# Changing a nanobody against a DUF6894 domain

A tryptophan, the only one at the site, sat on a strand of the target, a DUF6894 domain-containing protein from Alphaproteobacteria. Nearby were a helical surface and a loop rich in acidic residues. The binder was a 116-residue nanobody. All structures and binding effects here are model predictions, and experiments might show something different.

Target sequence: MPRYYFDIDDIEKRPDDEGEELEGLNAARIHAVTLSGELLKNFPDRFWSVGQWNVSCRDETGLILFVLHFFAQEAPAMGIPRGQAHERP

Starting nanobody: QVQLQESGGGLVQAGGSLRLSCAASGNTIRGYLVGWYRQAPGKEREFVAGIYRNYTMYADSVKGRFTISRDNAKNTVYLQMNSLKPEDTAVYYCAAFDIRSAEYYWGQGTQVTVSS

A model of the two together, with the target as the first chain:
């Protein structure tokens, strides 16, 4: 079975060095969504602290197959600096 | 399916340390998102720390004091708790989330009591 790697990027980059054997790309897409959902559920306050949070999927050759982006953008009428928090490492 | 057994709880003085263990059987822990949760009397269960591969997560209240880790060879996840405070007193639960099935598996909990 193909092996897929799920890198989680917030203010700290933590590449997946183990990976997961899955039946194919559709299984990898579902895996990434399920993983992302559960991680975000555990960290609602952290998400707002960092402002941007991503999960990317790579194959065995290191090719990025897709990226899930999670971010919030406040309406312009709020006057609050948007995106400034997720520009930090 | 996976079965989880917590150990390492007990009574400790404020400022002290404990290491909790979550030993898994029935399946390897390496594919799970594993977390520690705690519940003090009269309060709702709250997230403490979690681990998936090399990605670790901490509640703000424990960041810098607690460290989650795993040992795949022993099929065990650890929570090292340093600089303990009376506010850390709770029953601590280990949970494993199987991403493939979206199912949770819980241990029975271990009591941690921090006296001043």
């Amino acid at each position: 079975m193909p092996r897929y790697y799920f890198d989680i990027d917030d203010i700290e980059k933590r590449p997946d060095d183990e990976g997961e054997e899955l039946e194919g790309l559709n299984a990898a897409r579902i895996h990434a969504v399920t993983l992302s959902g559960e991680l975000l559920k555990n960290f609602p306050d952290r998400f707002w602290s960092v402002g941007q949070w991503n999960v990317s999927c790579r194959d065995e050759t290191g090719l990025i197959l897709f990226v899930l982006h999670f971010f919030a953008q406040e309406a312009p009428a709020m006057g609050i600096p948007r995106g400034q928090a997720h520009e930090r490492p | 399916q996976v079965q989880l057994q917590e150990s390492g709880g007990g009574l400790v003085q404020a400022g002290g340390s404990l290491r909790l263990s979550c030993a898994a059987s029935g399946n390897t822990i390496r594919g799970y998102l594993v977390g520690w949760y705690r519940q003090a009397p009269g309060k709702e269960r709250e997230f403490v720390a979690g681990i998936y591969r090399n990605y670790t997560m901490y509640a703000d209240s424990v960041k810098g004091r607690f460290t989650i880790s795993r040992d795949n060879a022993k099929n065990t996840v650890y929570l090292q708790m340093n600089s303990l405070k009376p506010e850390d007193t709770a029953v601590y639960y280990c949970a494993a989330f199987d991403i493939r099935s979206a199912e949770y598996y819980w241990g029975q909990g271990t009591q941690v009591t921090v006296s001043s």

Residues are numbered sequentially along each chain, without an antibody numbering scheme. Changes were always made in the nanobody, usually in its binding loops, CDR1 to CDR3. Each mutant was built from and compared with the incumbent, the best design up to that point.

## Leu33Ile and Tyr104Phe

Combining Leu33Ile in CDR1 with Tyr104Phe in CDR3 gave a mutant that ranked far worse. Leu33 had rested against target Glu38 and Leu39, while Tyr104 had hydrogen-bonded to that same glutamate. Phenylalanine lacks the hydroxyl for this bond, but the mutant could not be placed reliably, so the cause stayed uncertain.

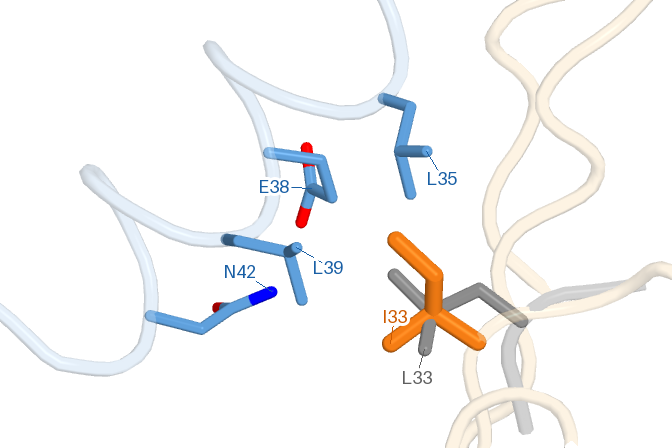
Leu33Ile beside target Leu35, Glu38, Leu39 and Asn42, with the old side chain gray, the new one orange and target residues blue. Here and below, any dashes link polar atoms that lie close in one sampled model; the text goes by what most predictions agree on, which may be fewer bonds.

## Phe97Asn and Ala102His

The CDR3 pair Phe97Asn and Ala102His ranked worse. Both new residues hydrogen-bonded to target Glu38, whereas Ala102 had only grazed target Thr34. However, the packing of Phe97 against Thr34 and Glu38 disappeared, as did the bond from binder Tyr52 to target His31. The new polar contacts apparently did not repay those losses.

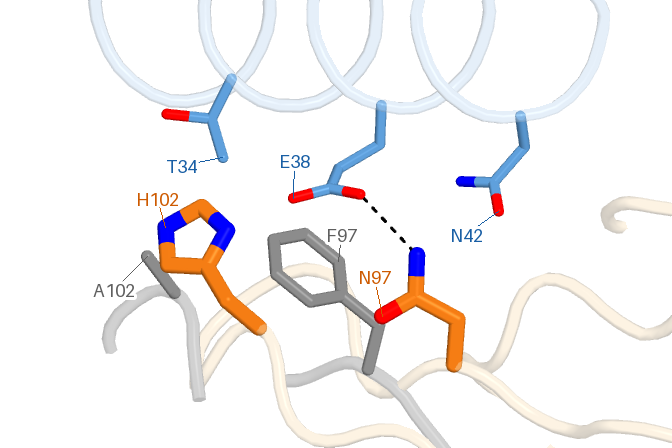
Phe97Asn and Ala102His with target Thr34, Glu38 and Asn42.

## Arg100Asn

Alone, Arg100Asn in CDR3 ranked worse. The arginine had formed a salt bridge with target Glu20 and a hydrogen bond to the backbone of Glu21. Asparagine bonded to target Glu20 and His31 instead, suggesting that a neutral partner served the acidic loop less well here than a long, positive one.

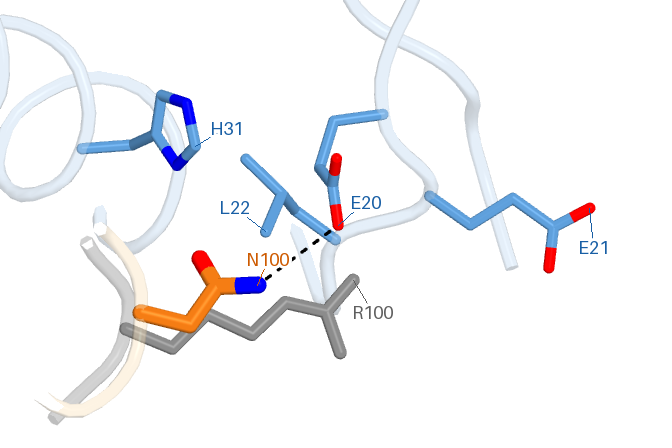
Arg100Asn near target Glu20, Glu21, Leu22 and His31.

## Tyr58Asn and Ile99Leu

With Tyr58Asn in CDR2 and Ile99Leu in CDR3, the mutant ranked about the same, and the incumbent stayed. Leucine covered target His31, Thr34 and Leu35 just as isoleucine had. Tyr58 had only brushed target Phe43, so little was presumably lost when asparagine made no lasting contact.

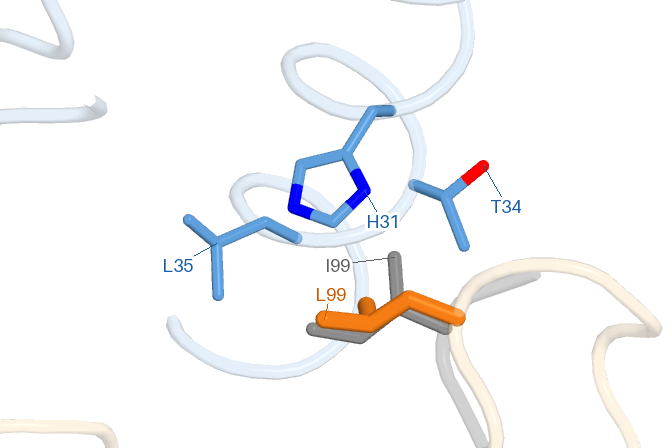
Ile99Leu against target His31, Thr34 and Leu35.

## Tyr52Asp and Arg100Asn

Pairing Tyr52Asp in CDR2 with Arg100Asn ranked far worse, and no dependable complex emerged. Tyr52 had bonded to target His31 and lain against Leu35. Since Arg100Asn alone had cost less, the aspartate probably added harm by removing the ring and bringing negative charge toward the acidic loop.

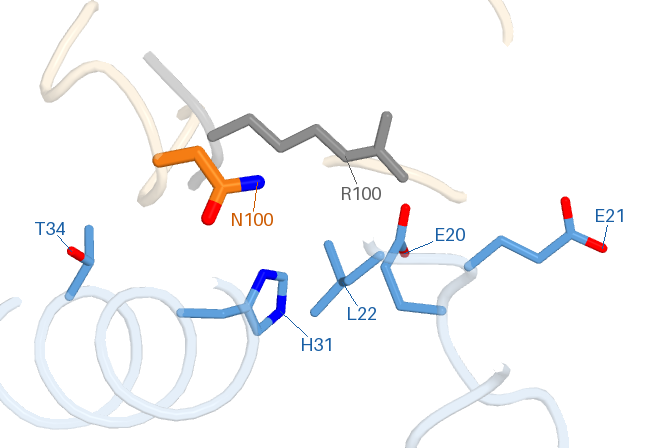
Arg100Asn, laid onto the earlier design's pose, with target Glu20, Glu21, Leu22, His31 and Thr34.

## Asn54Met and Tyr104Thr

The mutant carrying Asn54Met in CDR2 and Tyr104Thr ranked worse. Asn54 had hydrogen-bonded to target Asp17 and the Pro15 backbone, a role methionine fills poorly, and threonine may have been too short to reach target Glu38. Without a trustworthy pose, neither explanation could be checked.

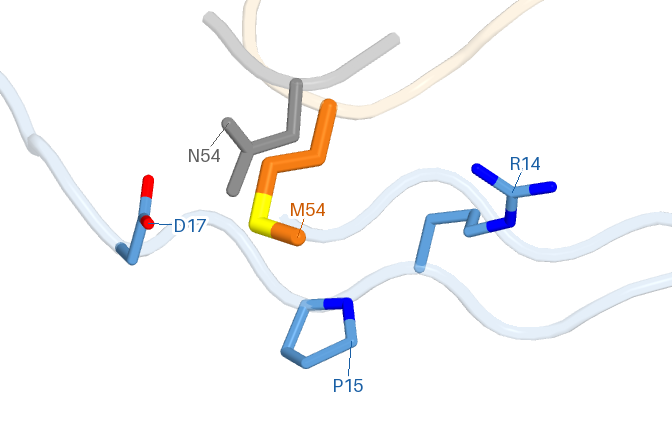
Asn54Met near target Arg14, Pro15 and Asp17.

## Tyr55Arg and Ile99Leu

Tyr55Arg in CDR2, together with Ile99Leu, ranked far worse and left the binding geometry unresolved. Tyr55 had nestled among target Ile8, Asp10, Arg14 and Leu39, hydrogen-bonding to Asp10 and Trp53. Leu99 had been tolerated earlier, so suspicion fell on the flexible, charged arginine in this partly hydrophobic spot.

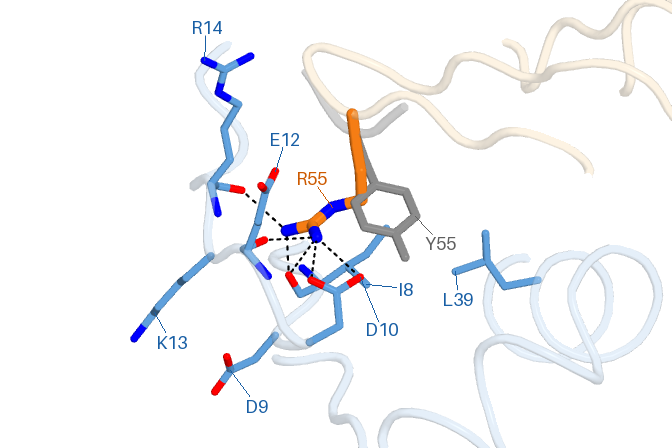
Tyr55Arg among target Ile8, Asp10, Arg14 and Leu39.

## Tyr55Gly and Ile99Val

Shrinking both positions, through Tyr55Gly and Ile99Val, ranked worse. Glycine removed the side chain that had reached target Asp10 and Trp53, and valine offered less surface to the target helix. The pose was too uncertain to show which mattered more.

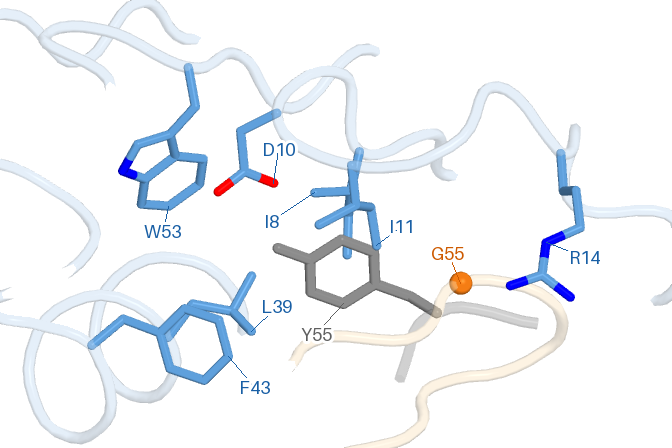
Tyr55Gly with target Ile8, Asp10, Leu39 and Trp53.

## Gly31Ser and Arg53His

Gly31Ser in CDR1 and Arg53His in CDR2 ranked better, and this mutant became the incumbent. Where glycine had scarcely met target Glu20, serine hydrogen-bonded to it, and binder Tyr52 now did too. Histidine gave up the arginine's salt bridges to target Asp16, Glu18 and Glu20, but bonded to Asp16 and Glu20 and lay along the loop. Binder Asn54 lost its bond to target Asp17. A closer fit may have outweighed the lost charge, though the credit belonged to the pair.

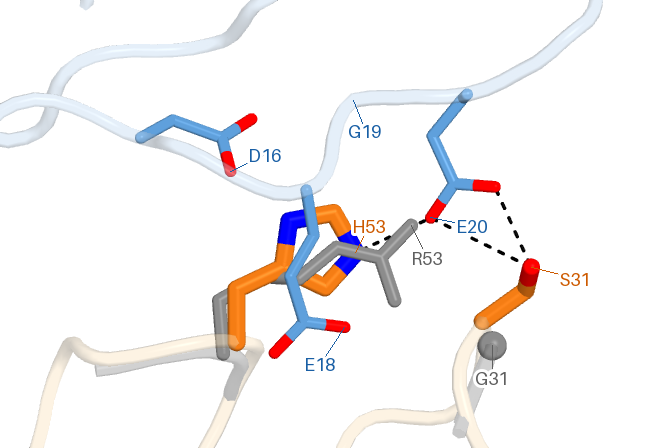
Arg53His and Gly31Ser along target Asp16, Glu18, Gly19 and Glu20.

## Tyr58Ile and Ile99Tyr

This mutant, with Tyr58Ile and Ile99Tyr, ranked far worse. Position 58 remained only marginally in touch with target Phe43. Tyr99 still met target His31 and Thr34 but lost Leu35, so a bulky ring probably fitted this helical patch less well than isoleucine or leucine.

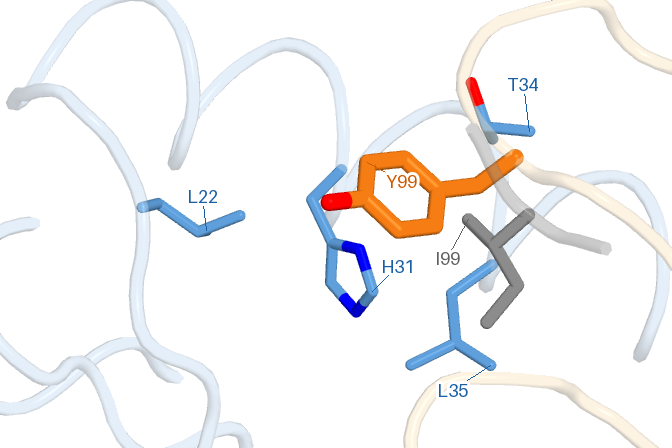
Ile99Tyr beside target Leu22, His31, Thr34 and Leu35.

## Tyr52Gln and His53Arg

Introducing Tyr52Gln while reverting through His53Arg ranked far worse, with no credible pose. Tyr52 had linked target Glu20, His31 and Leu35, and His53 had lined the acidic loop. Arginine had been workable at 53 in the starting design, which made the missing tyrosine the likelier main cause.

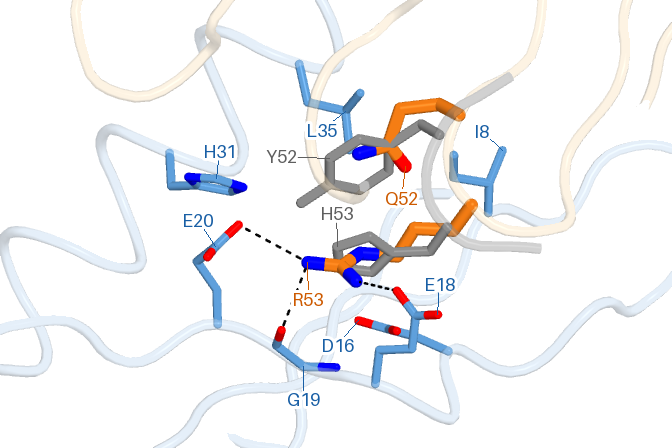
His53Arg and Tyr52Gln near target Asp16, Glu18, Glu20, His31 and Leu35.

## Thr56Tyr and Phe97Arg

Thr56Tyr in CDR2 plus Phe97Arg ranked worse. Thr56 had lacked a stable partner, while Tyr56 leaned on target Arg14 and made a backbone hydrogen bond with it. Arg97 formed a salt bridge with target Glu38 but gave up the ring's packing against Thr34 and Glu38. As with Asn97, a polar contact may have been a poor exchange for that surface.

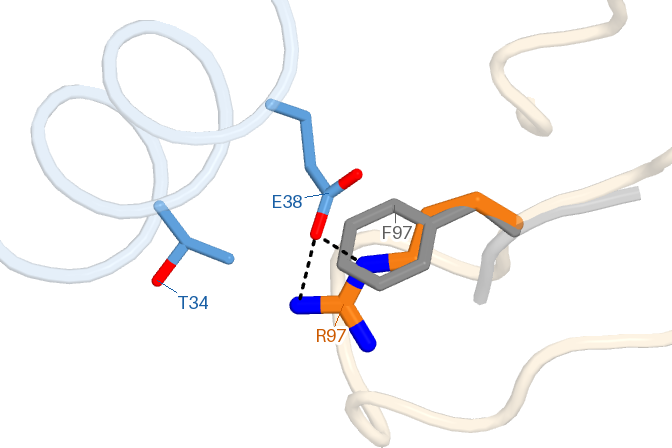
Phe97Arg with target Thr34 and Glu38.

## Asn54Glu and Tyr55Phe

The neighboring changes Asn54Glu and Tyr55Phe ranked worse. Glu54 lost the bond to the target's Pro15 backbone and put negative charge beside Asp17 and Glu18. Phe55 kept contact with target Ile8 and Leu39 but, lacking a hydroxyl, lost the bond to Asp10. Either could have contributed.

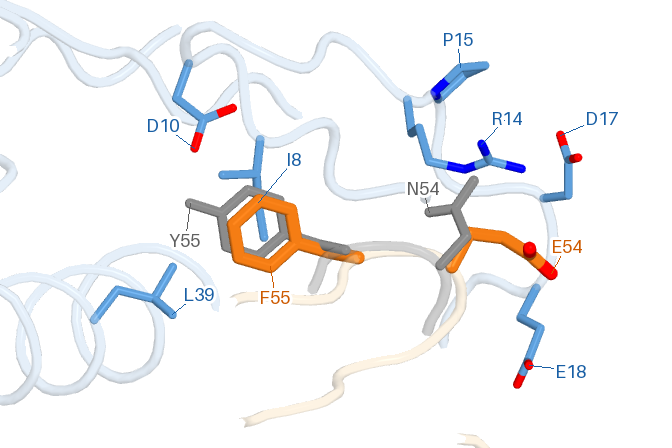
Tyr55Phe and Asn54Glu among target Ile8, Asp10, Pro15, Asp17, Glu18 and Leu39.

## Leu33Thr

On its own, Leu33Thr ranked better and was carried forward. Threonine stayed against target Glu38 but let go of Leu39. Elsewhere, hydrogen bonds appeared from binder Tyr37, Tyr55 and Tyr104 to target Asn42, Trp53 and Lys41, respectively, and binder Arg30 no longer sat near the like-charged target Arg3. The smaller side chain may have let its neighbors settle more favorably.

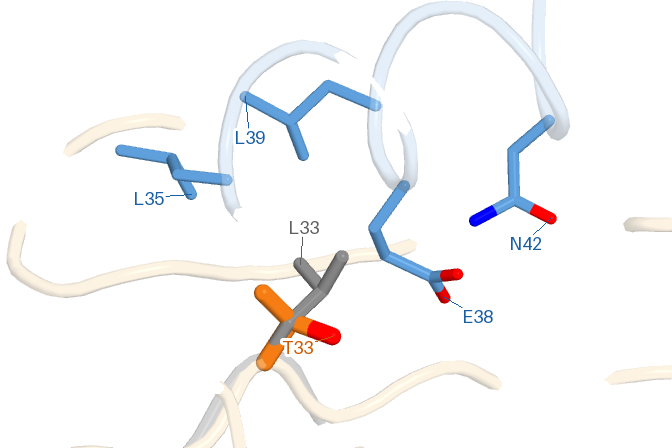
Leu33Thr beside target Leu35, Glu38, Leu39 and Asn42.

## Tyr55Met and Tyr104Asn

Replacing two tyrosines, through Tyr55Met and Tyr104Asn, ranked far worse. Methionine retained target Ile8 and Leu39 but lost the bonds to Asp10 and Trp53. Asn104 found no regular partner, abandoning target Glu38 and Lys41, and binder Arg70 lost its salt bridge to target Glu18. Hydrophobic contact at 55 apparently could not offset these combined losses.

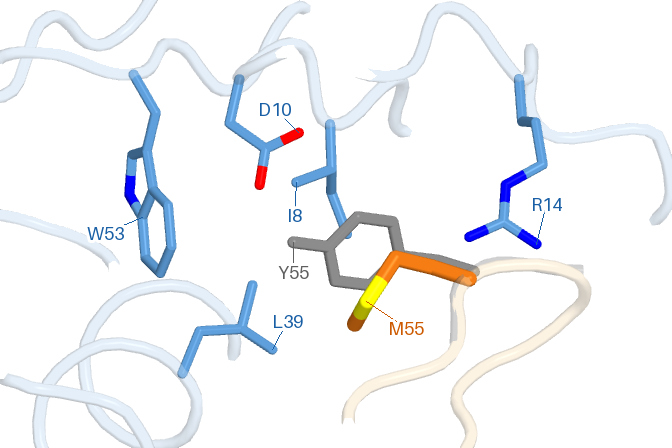
Tyr55Met with target Ile8, Asp10, Arg14, Leu39 and Trp53.

## Tyr55Lys

The single change Tyr55Lys ranked far worse and could not be positioned with confidence. Lysine might have paired with target Asp10, but it offered no ring to cover Ile8 and Leu39. This isolated result supported the inference that position 55 needed the tyrosine's combination of ring and hydroxyl.

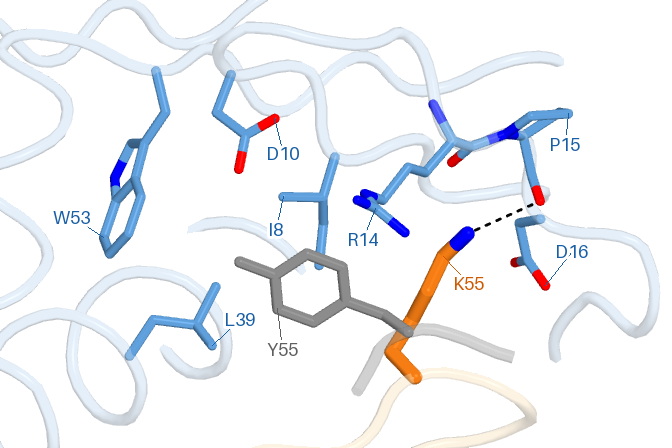
Tyr55Lys near target Ile8, Asp10, Arg14, Leu39 and Trp53.

## Ala59Ile and Tyr104Arg

Ala59Ile in CDR2 with Tyr104Arg ranked better, giving a new incumbent. Isoleucine pressed against target Phe43, which alanine had hardly reached. Arg104 exchanged the tyrosine's hydrogen bonds to target Glu38 and Lys41 for a salt bridge with Glu38, at the price of like charge near Lys41. Both the added packing and the salt bridge were plausible gains, but neither was tested alone.

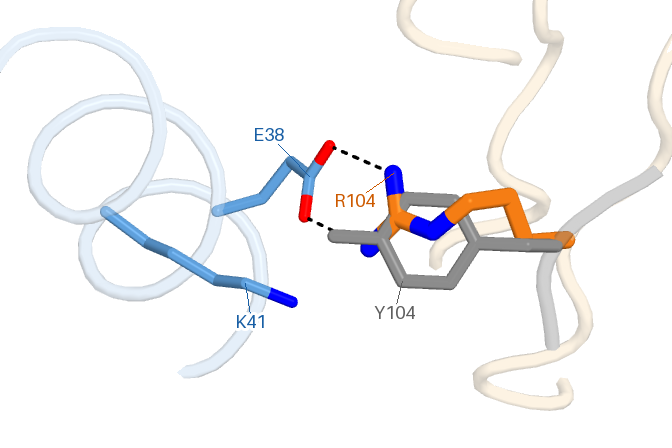
Tyr104Arg with target Glu38 and Lys41.

## Tyr52Arg

By itself, Tyr52Arg ranked far worse. Arginine still touched target Leu35 and gained a salt bridge with Asp16, but lost the tyrosine's bonds to Glu20 and His31. Binder Ser31 and His53 also lost contacts with target Glu20, and binder Thr33 with target Glu38. The tyrosine therefore seemed to organize its surroundings in a way that charge could not replace.

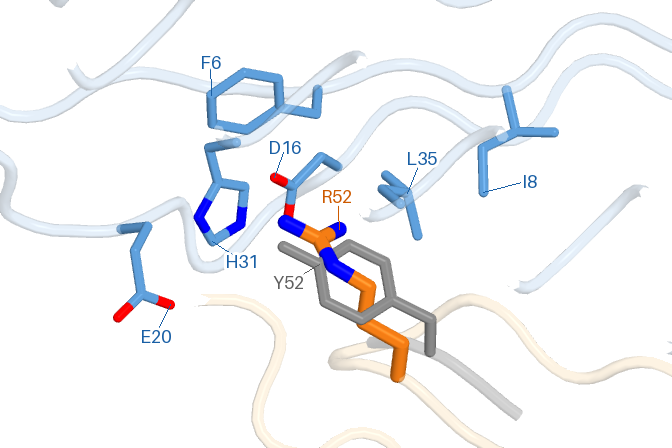
Tyr52Arg among target Asp16, Glu20, His31 and Leu35.

## The resulting design

The best design carried Gly31Ser, Leu33Thr, Arg53His, Ala59Ile and Tyr104Arg. It ranked far better than the start, and its interface was predicted with confidence.

Final nanobody: QVQLQESGGGLVQAGGSLRLSCAASGNTIRSYTVGWYRQAPGKEREFVAGIYHNYTMYIDSVKGRFTISRDNAKNTVYLQMNSLKPEDTAVYYCAAFDIRSAERYWGQGTQVTVSS

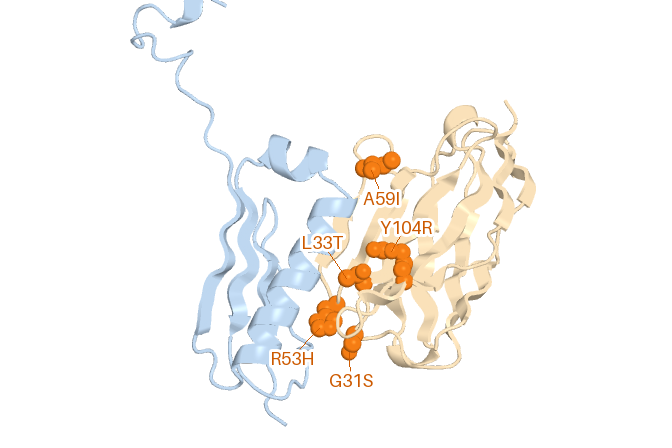
The whole final complex, with the target pale blue, the binder pale orange and side chains that differ from the start as orange spheres.

## What this target wanted from a binder

Above all, the predictions favored tyrosines at binder positions 52 and 55, each supplying a ring and a hydroxyl. Tyr52 joined the target's acidic loop to its helix, while Tyr55 covered target Ile8 and Leu39 and bonded to Asp10 and Trp53.

Along the acidic loop, they favored Ser31 and His53 as a pair, a neutral hydrogen-bonding Asn54, and positive Arg100. Against the helix, they favored the small Thr33, aromatic Phe97, and isoleucine or leucine at 99. Hydrophobic Ile59 at target Phe43 and Arg104 at target Glu38 were likewise favored together.

The predictions argued against replacing either central tyrosine, even with a positive residue, and less directly against acidic residues near the loop, polar residues at 97 and a bulky ring at 99. A new salt bridge was no guarantee of better predicted binding when it displaced a well-fitted side chain.